# Replacements in a minibinder against a YadA C-terminal domain-containing protein

The target was a YadA C-terminal domain-containing protein from an unclassified *Aliivibrio*.

Target sequence: HIALSANQNTVNNADLISSNSDAVDKNTADIQQNTNDIKDLRSDFKEMGKRVDGTAAMGMATSSLFQPYGIGKANVTVGLGNYNGANAVAFGSGIRIDEHVALRANVAYVDSTNDTGFGVGASYEW

Starting binder sequence: SKELEKAFKMFASFIVEVIGEEGAKEILEAMETHAKIMLKVLKENGSESSKKLQKLVKKMLKEVKKAIKEL

Computed backbone of the complex, before any changes:
Amino acid sequence: HIALSANQNTVNNADLISSNSDAVDKNTADIQQNTNDIKDLRSDFKEMGKRVDGTAAMGMATSSLFQPYGIGKANVTVGLGNYNGANAVAFGSGIRIDEHVALRANVAYVDSTNDTGFGVGASYEW
Amino acid sequence: SKELEKAFKMFASFIVEVIGEEGAKEILEAMETHAKIMLKVLKENGSESSKKLQKLVKKMLKEVKKAIKEL
């Protein structure tokens, strides 16, 4: 009886060791996956920061464009922007159709992210 | 890039709708000339900042030339 009980305890312990080993393997794999996911998130966050800086630079570039002043006149205009080391360029054109109506459009580009923008505007004066 | 090309197509299309194809060509050609002048001024400066801006202006100039050709 004592010998049979000791043998059964040895088998039970081996099963528990095997189950614990499997759990450790799974936890190790999960930790590795979490580590890789954290690395990916950090990379994504860095890229988002670059995109925010580029978008701000694009805003600076587009806000530096001029509209035409003369009635019946059209223009072309170029703007350059910088924000936190990101650079952008914008090209624009507009027309002052008459004493009331003006129209304008622009395109913009950020080299660091290859982001682009297009905008149009209209003005009515009375 | 493909996104920049799309943006220039939208820009050119808008100008065509407002002043017609002949007027749009005149605007784009003026834009090309203005970009070339800007690039010349930047090249004369020679600074590191100027070189980065030259790259941007060259990229936009390429798209302007393409837009003129497609009219």
């Amino acid at each position: 009886h004592i010998a049979l009980s000791a043998n059964q305890n040895t088998v039970n312990n081996a099963d528990l060791i095997s189950s614990n080993s499997d759990a450790v393997d799974k936890n190790t794999a999960d930790i590795q996956q979490n580590t890789n996911d954290i690395k990916d998130l950090r990379s994504d966050f860095k890229e988002m920061g670059k995109r925010v800086d580029g978008t701000a630079a694009m805003g600076m570039a587009t806000s530096s464009l001029f509209q035409p002043y003369g009635i019946g006149k059209a223009n072309v205009t170029v703007g350059l922007g910088n924000y936190n080391g990101a650079n952008a360029v914008a090209f624009g054109s507009g027309i002052r159709i008459d004493e009331h109506v003006a129209l304008r459009a622009n395109v913009a580009y950020v080299d660091s992210t290859n982001d682009t923008g297009f905008g149009v505007g209209a003005s009515y004066e009375w | 890039s493909k996104e920049l090309e799309k943006a220039f197509k939208m820009f050119a299309s808008f100008i065509v709708e407002v002043i017609g194809e002949e007027g749009a060509k005149e605007i784009l050609e003026a834009m090309e000339t203005h970009a070339k002048i800007m690039l010349k001024v930047l090249k004369e400066n020679g600074s590191e900042s100027s070189k980065k801006l030259q790259k941007l202006v060259k990229k936009m100039l390429k798209e302007v030339k393409k837009a003129i050709k497609e009219l």

Nothing here was measured; every structure and every outcome is a computed prediction.

## 1. Phe8Leu + Leu56Phe

Grafting Phe8Leu + Leu56Phe onto the starting binder loosened its predicted grip on the target. Neither sequence could be placed reliably on the target, so no contact explained the loss. The starting binder remained the working design.

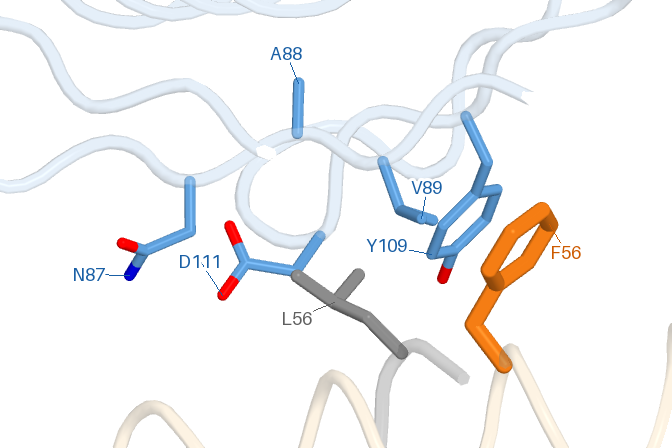
Leu56Phe is shown with the old side chain in gray, the new one in orange, and target Asn87, Ala88, Val89, Tyr109 and Asp111 in blue. In every panel, a dashed line is a polar contact in that particular model; the text follows the consensus of the predictions, so the two can differ.

## 2. Leu56Ala

With Leu56Ala, predicted binding held about steady versus the working design. The binder's position remained uncertain, so trimming this side chain to a methyl group said little about its role in a settled interface. Leu56 was retained.

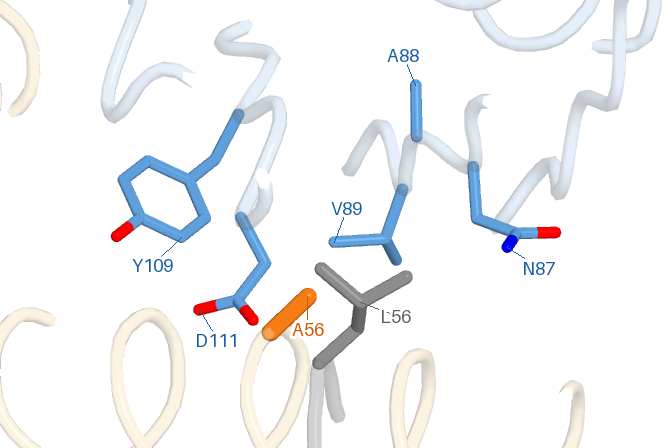
Leu56Ala is shown with target Asn87, Ala88, Val89, Tyr109 and Asp111.

## 3. Met60Leu

When the binder acquired Met60Leu, the complex was expected to be less stable. Leucine is hydrophobic like methionine but branched and less flexible. Without a dependable model of either complex, the loss could not be tied to that difference, and Met60 stayed.

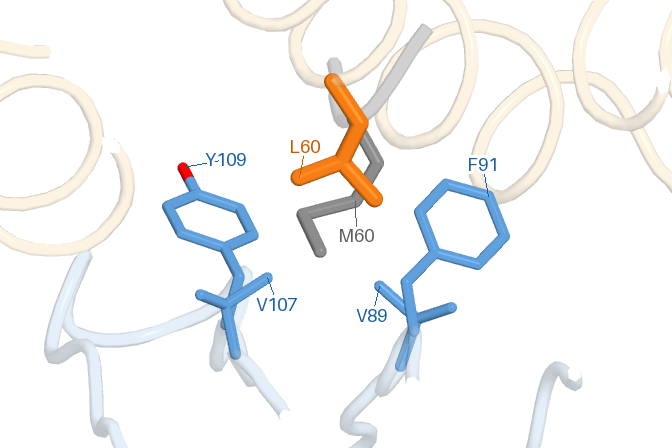
Met60Leu is shown with target Val89, Phe91, Val107 and Tyr109.

## 4. His34Glu

According to the prediction, the His34Glu variant bound better than the working design. The binder now adopted a defined position, with Glu34 in its second helix resting against target strand residues Val76, Thr77 and Val78. No salt bridge or hydrogen bond appeared for the glutamate, so the contacts did not show why it suited the site better than histidine. This variant became the working design.

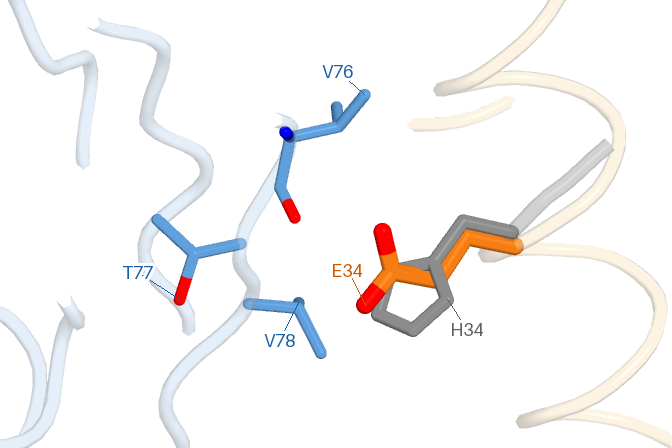
His34Glu is shown with target Val76, Thr77 and Val78.

## 5. Met38Gln + Leu53Gln

Adding Met38Gln + Leu53Gln to the working design greatly improved its modelled grip. In helix 2, Met38 had only grazed target Val78 and Leu80, whereas Gln38 packed against Val78. In helix 3, Leu53 had met target Leu80 and Asn87, and Gln53 kept only Leu80. Binder Leu42 also settled onto target Leu80, while binder Glu34 left target Val78.

Glutamine can pack through its methylene groups while exposing its amide to water, which may have suited the edge of this hydrophobic patch. Neither replacement could be credited alone, and both were carried forward.

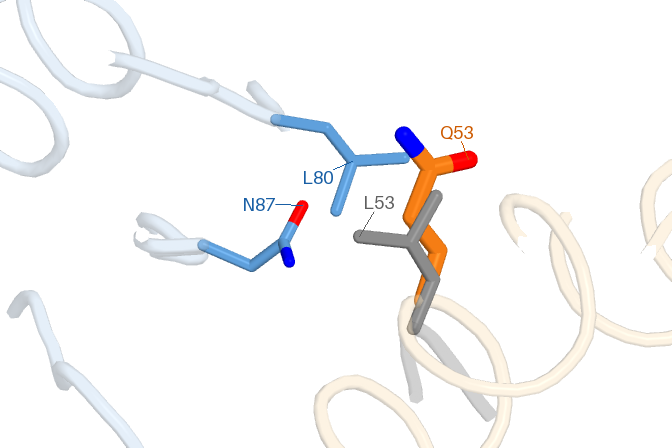
Leu53Gln is shown with target Leu80 and Asn87.

## 6. Lys59Arg

With Lys59Arg, computed binding stayed about level with the working design. Both side chains lay against target Tyr109 from helix 3. Each is long and positively charged, which probably made them interchangeable beside the aromatic ring. Lys59 was kept.

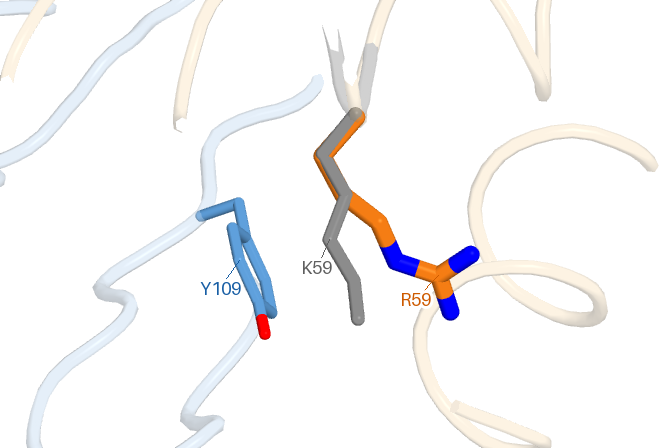
Lys59Arg is shown with target Tyr109.

## 7. Ile27Val + Leu42Val

Once the binder carried Ile27Val + Leu42Val, the predicted complex was less stable. Both replacements shortened side chains in helix 2. Ile27 had brushed target Ala74, Asn75, Val76 and Ser93, but Val27 reached only the last two. The packing of Leu42 against target Leu80 dwindled to a marginal contact with valine. Lost hydrophobic reach at either site was a plausible cause, and the pair was dropped.

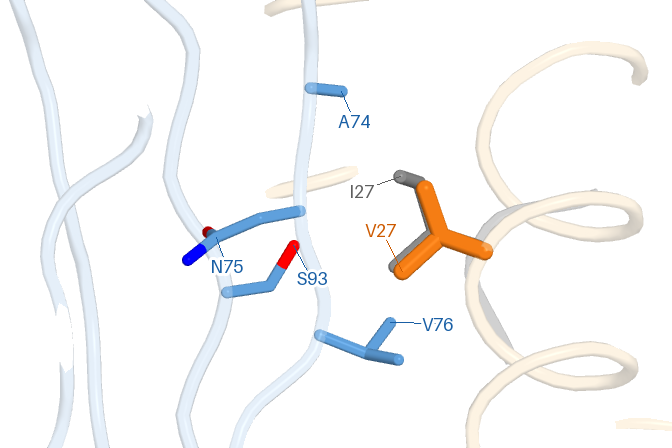
Ile27Val is shown with target Ala74, Asn75, Val76 and Ser93.

## 8. Phe8Ile + Leu61Lys

Grafting Phe8Ile + Leu61Lys onto the working design left its predicted grip essentially unchanged. In helix 1, Ile8 preserved the hydrophobic contact with target Val107. Binder position 61 only skimmed target Phe91 before and after, perhaps explaining why a charge was tolerated there. Binder Lys59 gained a hydrogen bond to target Tyr109, but there was no net benefit and neither replacement was adopted.

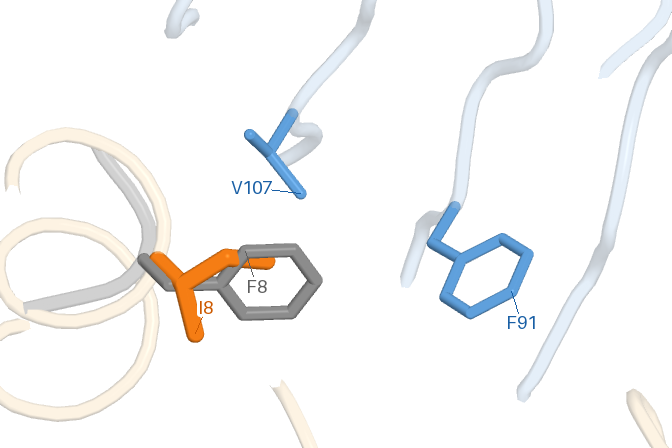
Phe8Ile is shown with target Phe91 and Val107.

## 9. Leu56Ile

With Leu56Ile, predicted binding deteriorated sharply. From helix 3, both isomers contacted target Asn87, Ala88, Val89, Tyr109 and Asp111. Binder Gln53 left target Leu80 and hydrogen-bonded to target Asn87, while binder Lys59 hydrogen-bonded to target Tyr109.

Isoleucine branches at the β-carbon, next to the backbone, and may have fitted this site poorly enough to disturb nearby packing. The added hydrogen bonds evidently did not compensate, and Leu56 stayed.

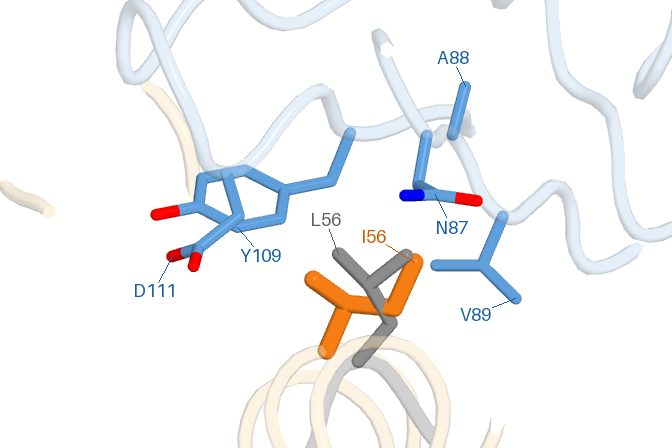
Leu56Ile is shown with target Asn87, Ala88, Val89, Tyr109 and Asp111.

## 10. Leu56Val

When the binder acquired Leu56Val, the modelled complex became less stable. Val56 still met target Val89, Tyr109 and Asp111 but lost Asn87 and Ala88, and binder Gln53 again left target Leu80. Valine is also β-branched, and it cost less than the larger isoleucine, suggesting that shape mattered more than lost bulk. The working design was unchanged.

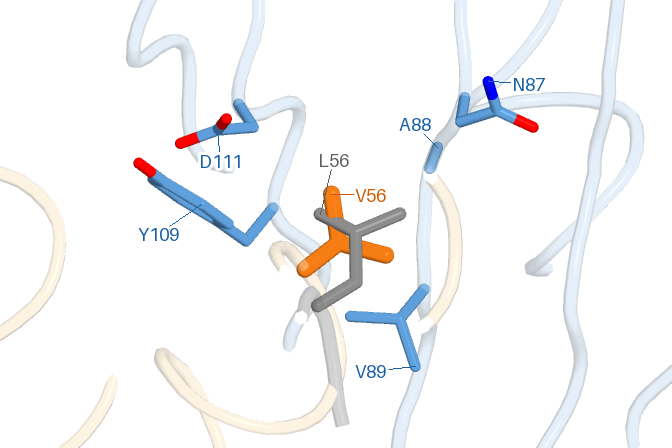
Leu56Val is shown with target Asn87, Ala88, Val89, Tyr109 and Asp111.

## 11. Leu4Lys + Gln38Leu

The Leu4Lys + Gln38Leu variant was predicted to bind worse than the working design. In helix 1, Lys4 kept leucine's contacts with target Tyr109 and Thr116 and added hydrogen bonds to target Asn114 and, through its backbone, Tyr109. Leu38 reached target Leu80 as well as Val78.

Elsewhere, binder Ile27 gained target Val76, binder Gln53 shifted from target Leu80 to Asn87, and binder Met60 lost target Val89. The lost packing may have outweighed the gains, although neither replacement could be singled out. Both were discarded.

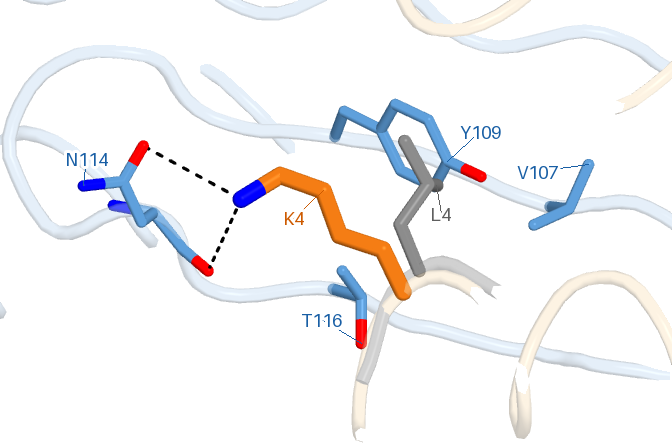
Leu4Lys is shown with target Val107, Tyr109, Asn114 and Thr116.

## 12. Met31Trp

Introducing Met31Trp greatly loosened the working design's computed grip. In helix 2, Trp31 retained methionine's contacts with target Val76, Phe91 and Gly92 and added a hydrogen bond to the Gly92 backbone. Binder Phe8 and Ile27 gained packing, but binder Phe11 lost target Gly92 and binder Gln53 lost target Leu80. The bulky indole probably crowded its neighbours, and it was not retained.

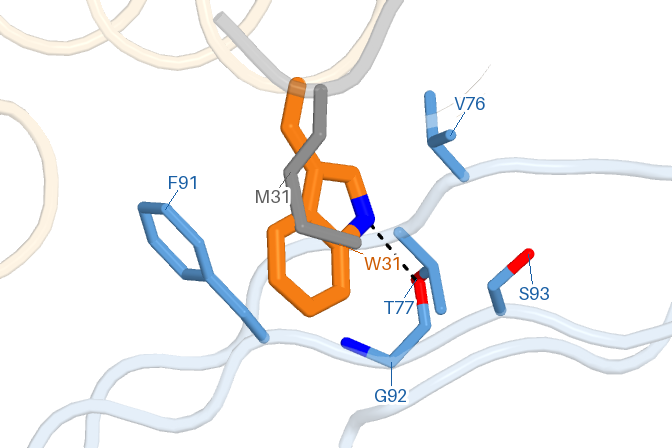
Met31Trp is shown with target Val76, Thr77, Phe91, Gly92 and Ser93.

## 13. Met10Gln + Phe11His

With Met10Gln + Phe11His, predicted binding fell far below that of the working design. Gln10 lay against target Phe118, as methionine had. Phe11 had spanned target Gly92, Ala105, Asn106, Val107 and Phe118, whereas His11 lost Gly92 and Val107 and hydrogen-bonded to target Ser93. A smaller, polar ring may have covered this largely nonpolar surface poorly, but this design alone could not separate the two helix 1 replacements. Neither was kept.

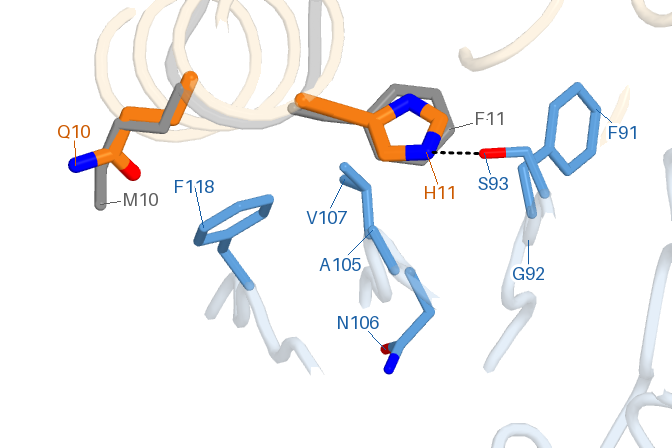
Phe11His and Met10Gln are shown with target residues including Gly92, Ser93, Ala105, Val107 and Phe118.

## 14. Glu3His + Gln53Leu

Once the binder carried Glu3His + Gln53Leu, the complex was expected to be less stable. Binder position 3 only grazed target Thr116 with either side chain. The restored Leu53 contacted target Leu80 and Asn87, while binder Leu42 lost its hold on Leu80. This mirrored design 5 and suggested that Gln53 helped Leu42 settle, although an effect of His3 could not be excluded. The pair was set aside.

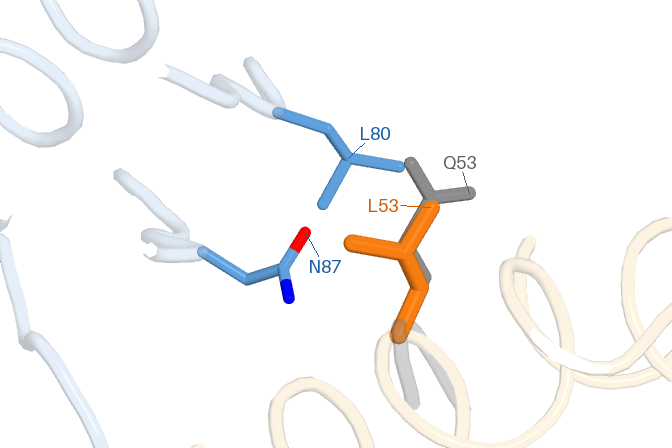
Gln53Leu is shown with target Leu80 and Asn87.

## 15. Leu4Asn + Phe14Ile

According to the prediction, the Leu4Asn + Phe14Ile variant bound far worse than the working design. Asn4 remained against target Tyr109 and Thr116, while Ile14 kept target Val120 but exchanged Ala105 for Phe118. Binder Ser49 and Gln53 gained hydrogen bonds to target Asn87, yet binder Met31, Met60 and Val64 lost target Gly92, Val89 and Phe91, respectively. Reducing the hydrophobic bulk of helix 1 may have shifted the whole binder. Both replacements were rejected.

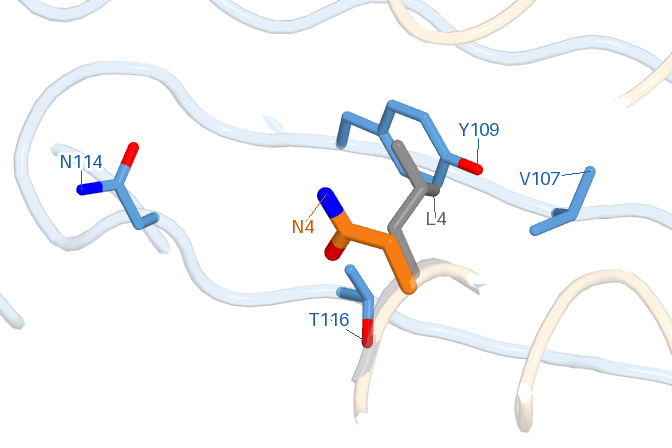
Leu4Asn is shown with target Val107, Tyr109, Asn114 and Thr116.

## 16. Phe8Leu

Grafting Phe8Leu alone onto the working design weakened its predicted grip. Leu8 still met target Val107, and binder Ile27 and Glu34 gained packing, but binder Met31, Gln53 and Val64 lost target Gly92, Leu80 and Phe91, respectively. Because isoleucine had been tolerated in design 8, albeit alongside Leu61Lys, a shape-dependent rearrangement seemed a likelier cause than loss of the aromatic ring. Phe8 stayed.

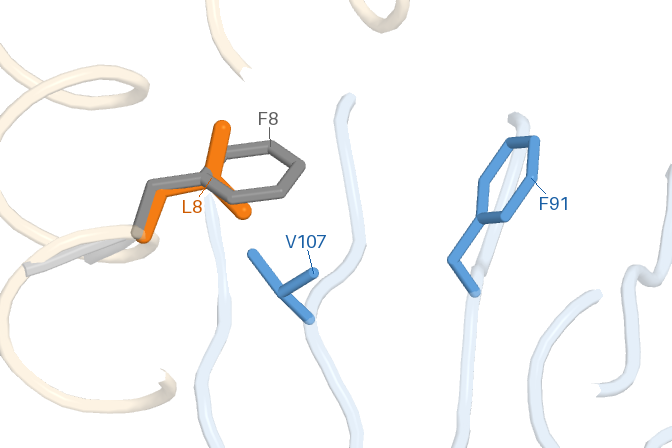
Phe8Leu is shown with target Phe91 and Val107.

## 17. Met31Leu

With Met31Leu, computed binding improved over the working design. Leu31 kept target Val76 and Phe91 and gave up Gly92. Binder Lys59 gained a hydrogen bond to target Tyr109, although that bond had also appeared in designs that did not improve. A compact hydrophobic side chain probably fitted here better than flexible methionine or bulky tryptophan. The replacement joined the working design.

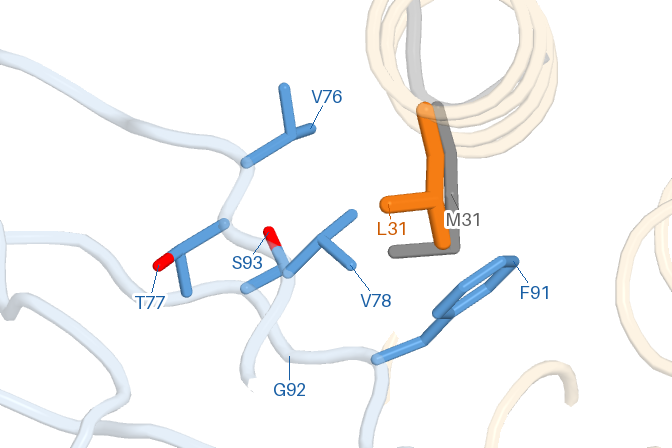
Met31Leu is shown with target residues including Val76, Phe91 and Gly92.

## 18. Glu44Ala

When the binder acquired Glu44Ala, the modelled complex was about as stable as before. Neither side chain at this helix 2 position made a persistent contact with the target, consistent with the lack of effect. Glu44 was retained.

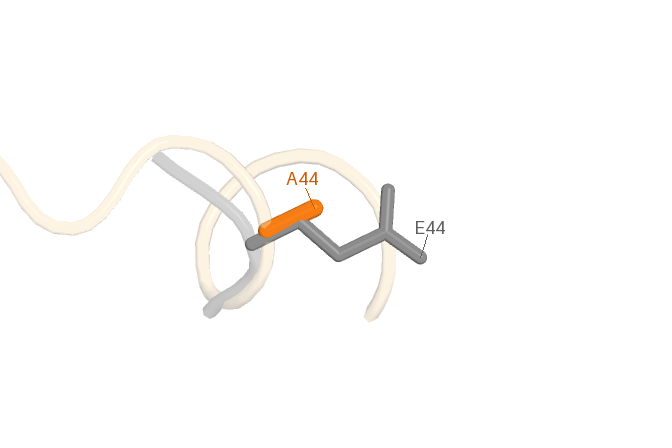
Glu44Ala is shown with no target residue near enough to be drawn.

## 19. Met10Gln

The Met10Gln variant was predicted to bind much like the working design, and it was not adopted. Glutamine preserved the contact with target Phe118, presumably through its similarly long side chain. This pointed to Phe11His as the main source of the large loss in design 13, with the caveat that binder position 31 had changed in between.

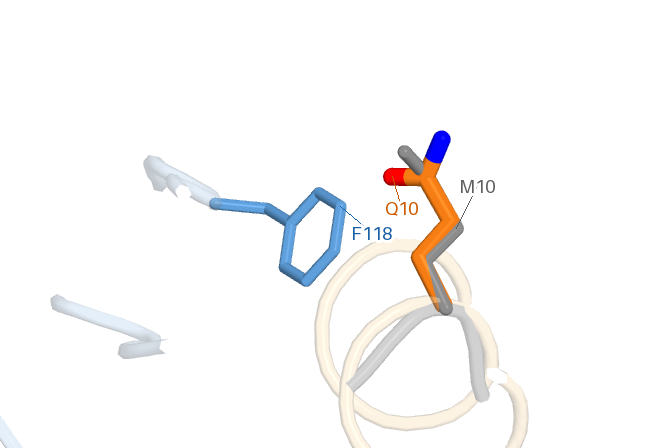
Met10Gln is shown with target Phe118.

## The final design and the target's preferences

The best design was design 17, which carried Met31Leu + His34Glu + Met38Gln + Leu53Gln. Its predicted binding was far better than that of the starting binder, and its interface was modelled with confidence.

Final binder sequence: SKELEKAFKMFASFIVEVIGEEGAKEILEALETEAKIQLKVLKENGSESSKKQQKLVKKMLKEVKKAIKEL

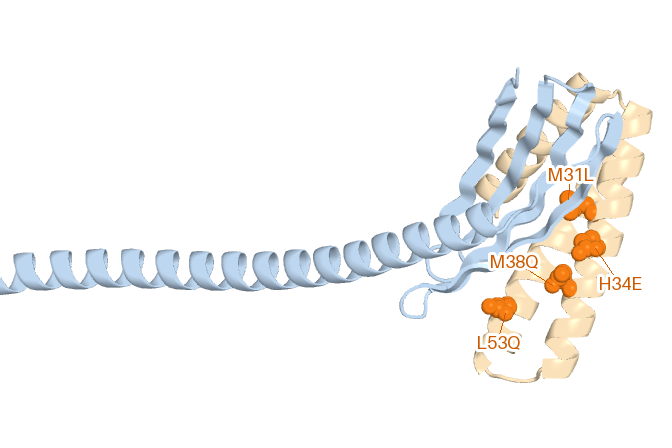
The final complex is shown with the target in pale blue, the binder in pale orange and the side chains that differ from the start as orange spheres.

The predictions favored a largely hydrophobic face of three helices laid across the target's strands. In helix 1, Phe11 appeared especially important as a nonpolar ring over target Gly92, Ala105, Val107 and Phe118. Hydrophobic Leu4, Phe8, Phe14 and Val18 flanked it, while binder position 10 accepted methionine or glutamine.

In helix 2, the predictions favored a compact Leu31 against target Val76 and Phe91, with binder Gln38 on target Val78 and binder Leu42 reaching target Leu80. Glutamate was preferred to histidine at binder position 34, although it kept no steady contact in the final model. In helix 3, they favored Gln53 beside target Leu80 and leucine at position 56 against target Val89 and Tyr109. Binder position 59 took lysine or arginine, and binder Met60 and Val64 covered target Phe91.

The predictions argued against β-branching at binder position 56, tryptophan at 31, leucine at 8 and probably histidine at 11. Paired changes to smaller side chains at 4 and 14, or at 27 and 42, also fared poorly. Extra hydrogen bonds repeatedly failed to improve predicted binding when they came at the expense of established hydrophobic packing.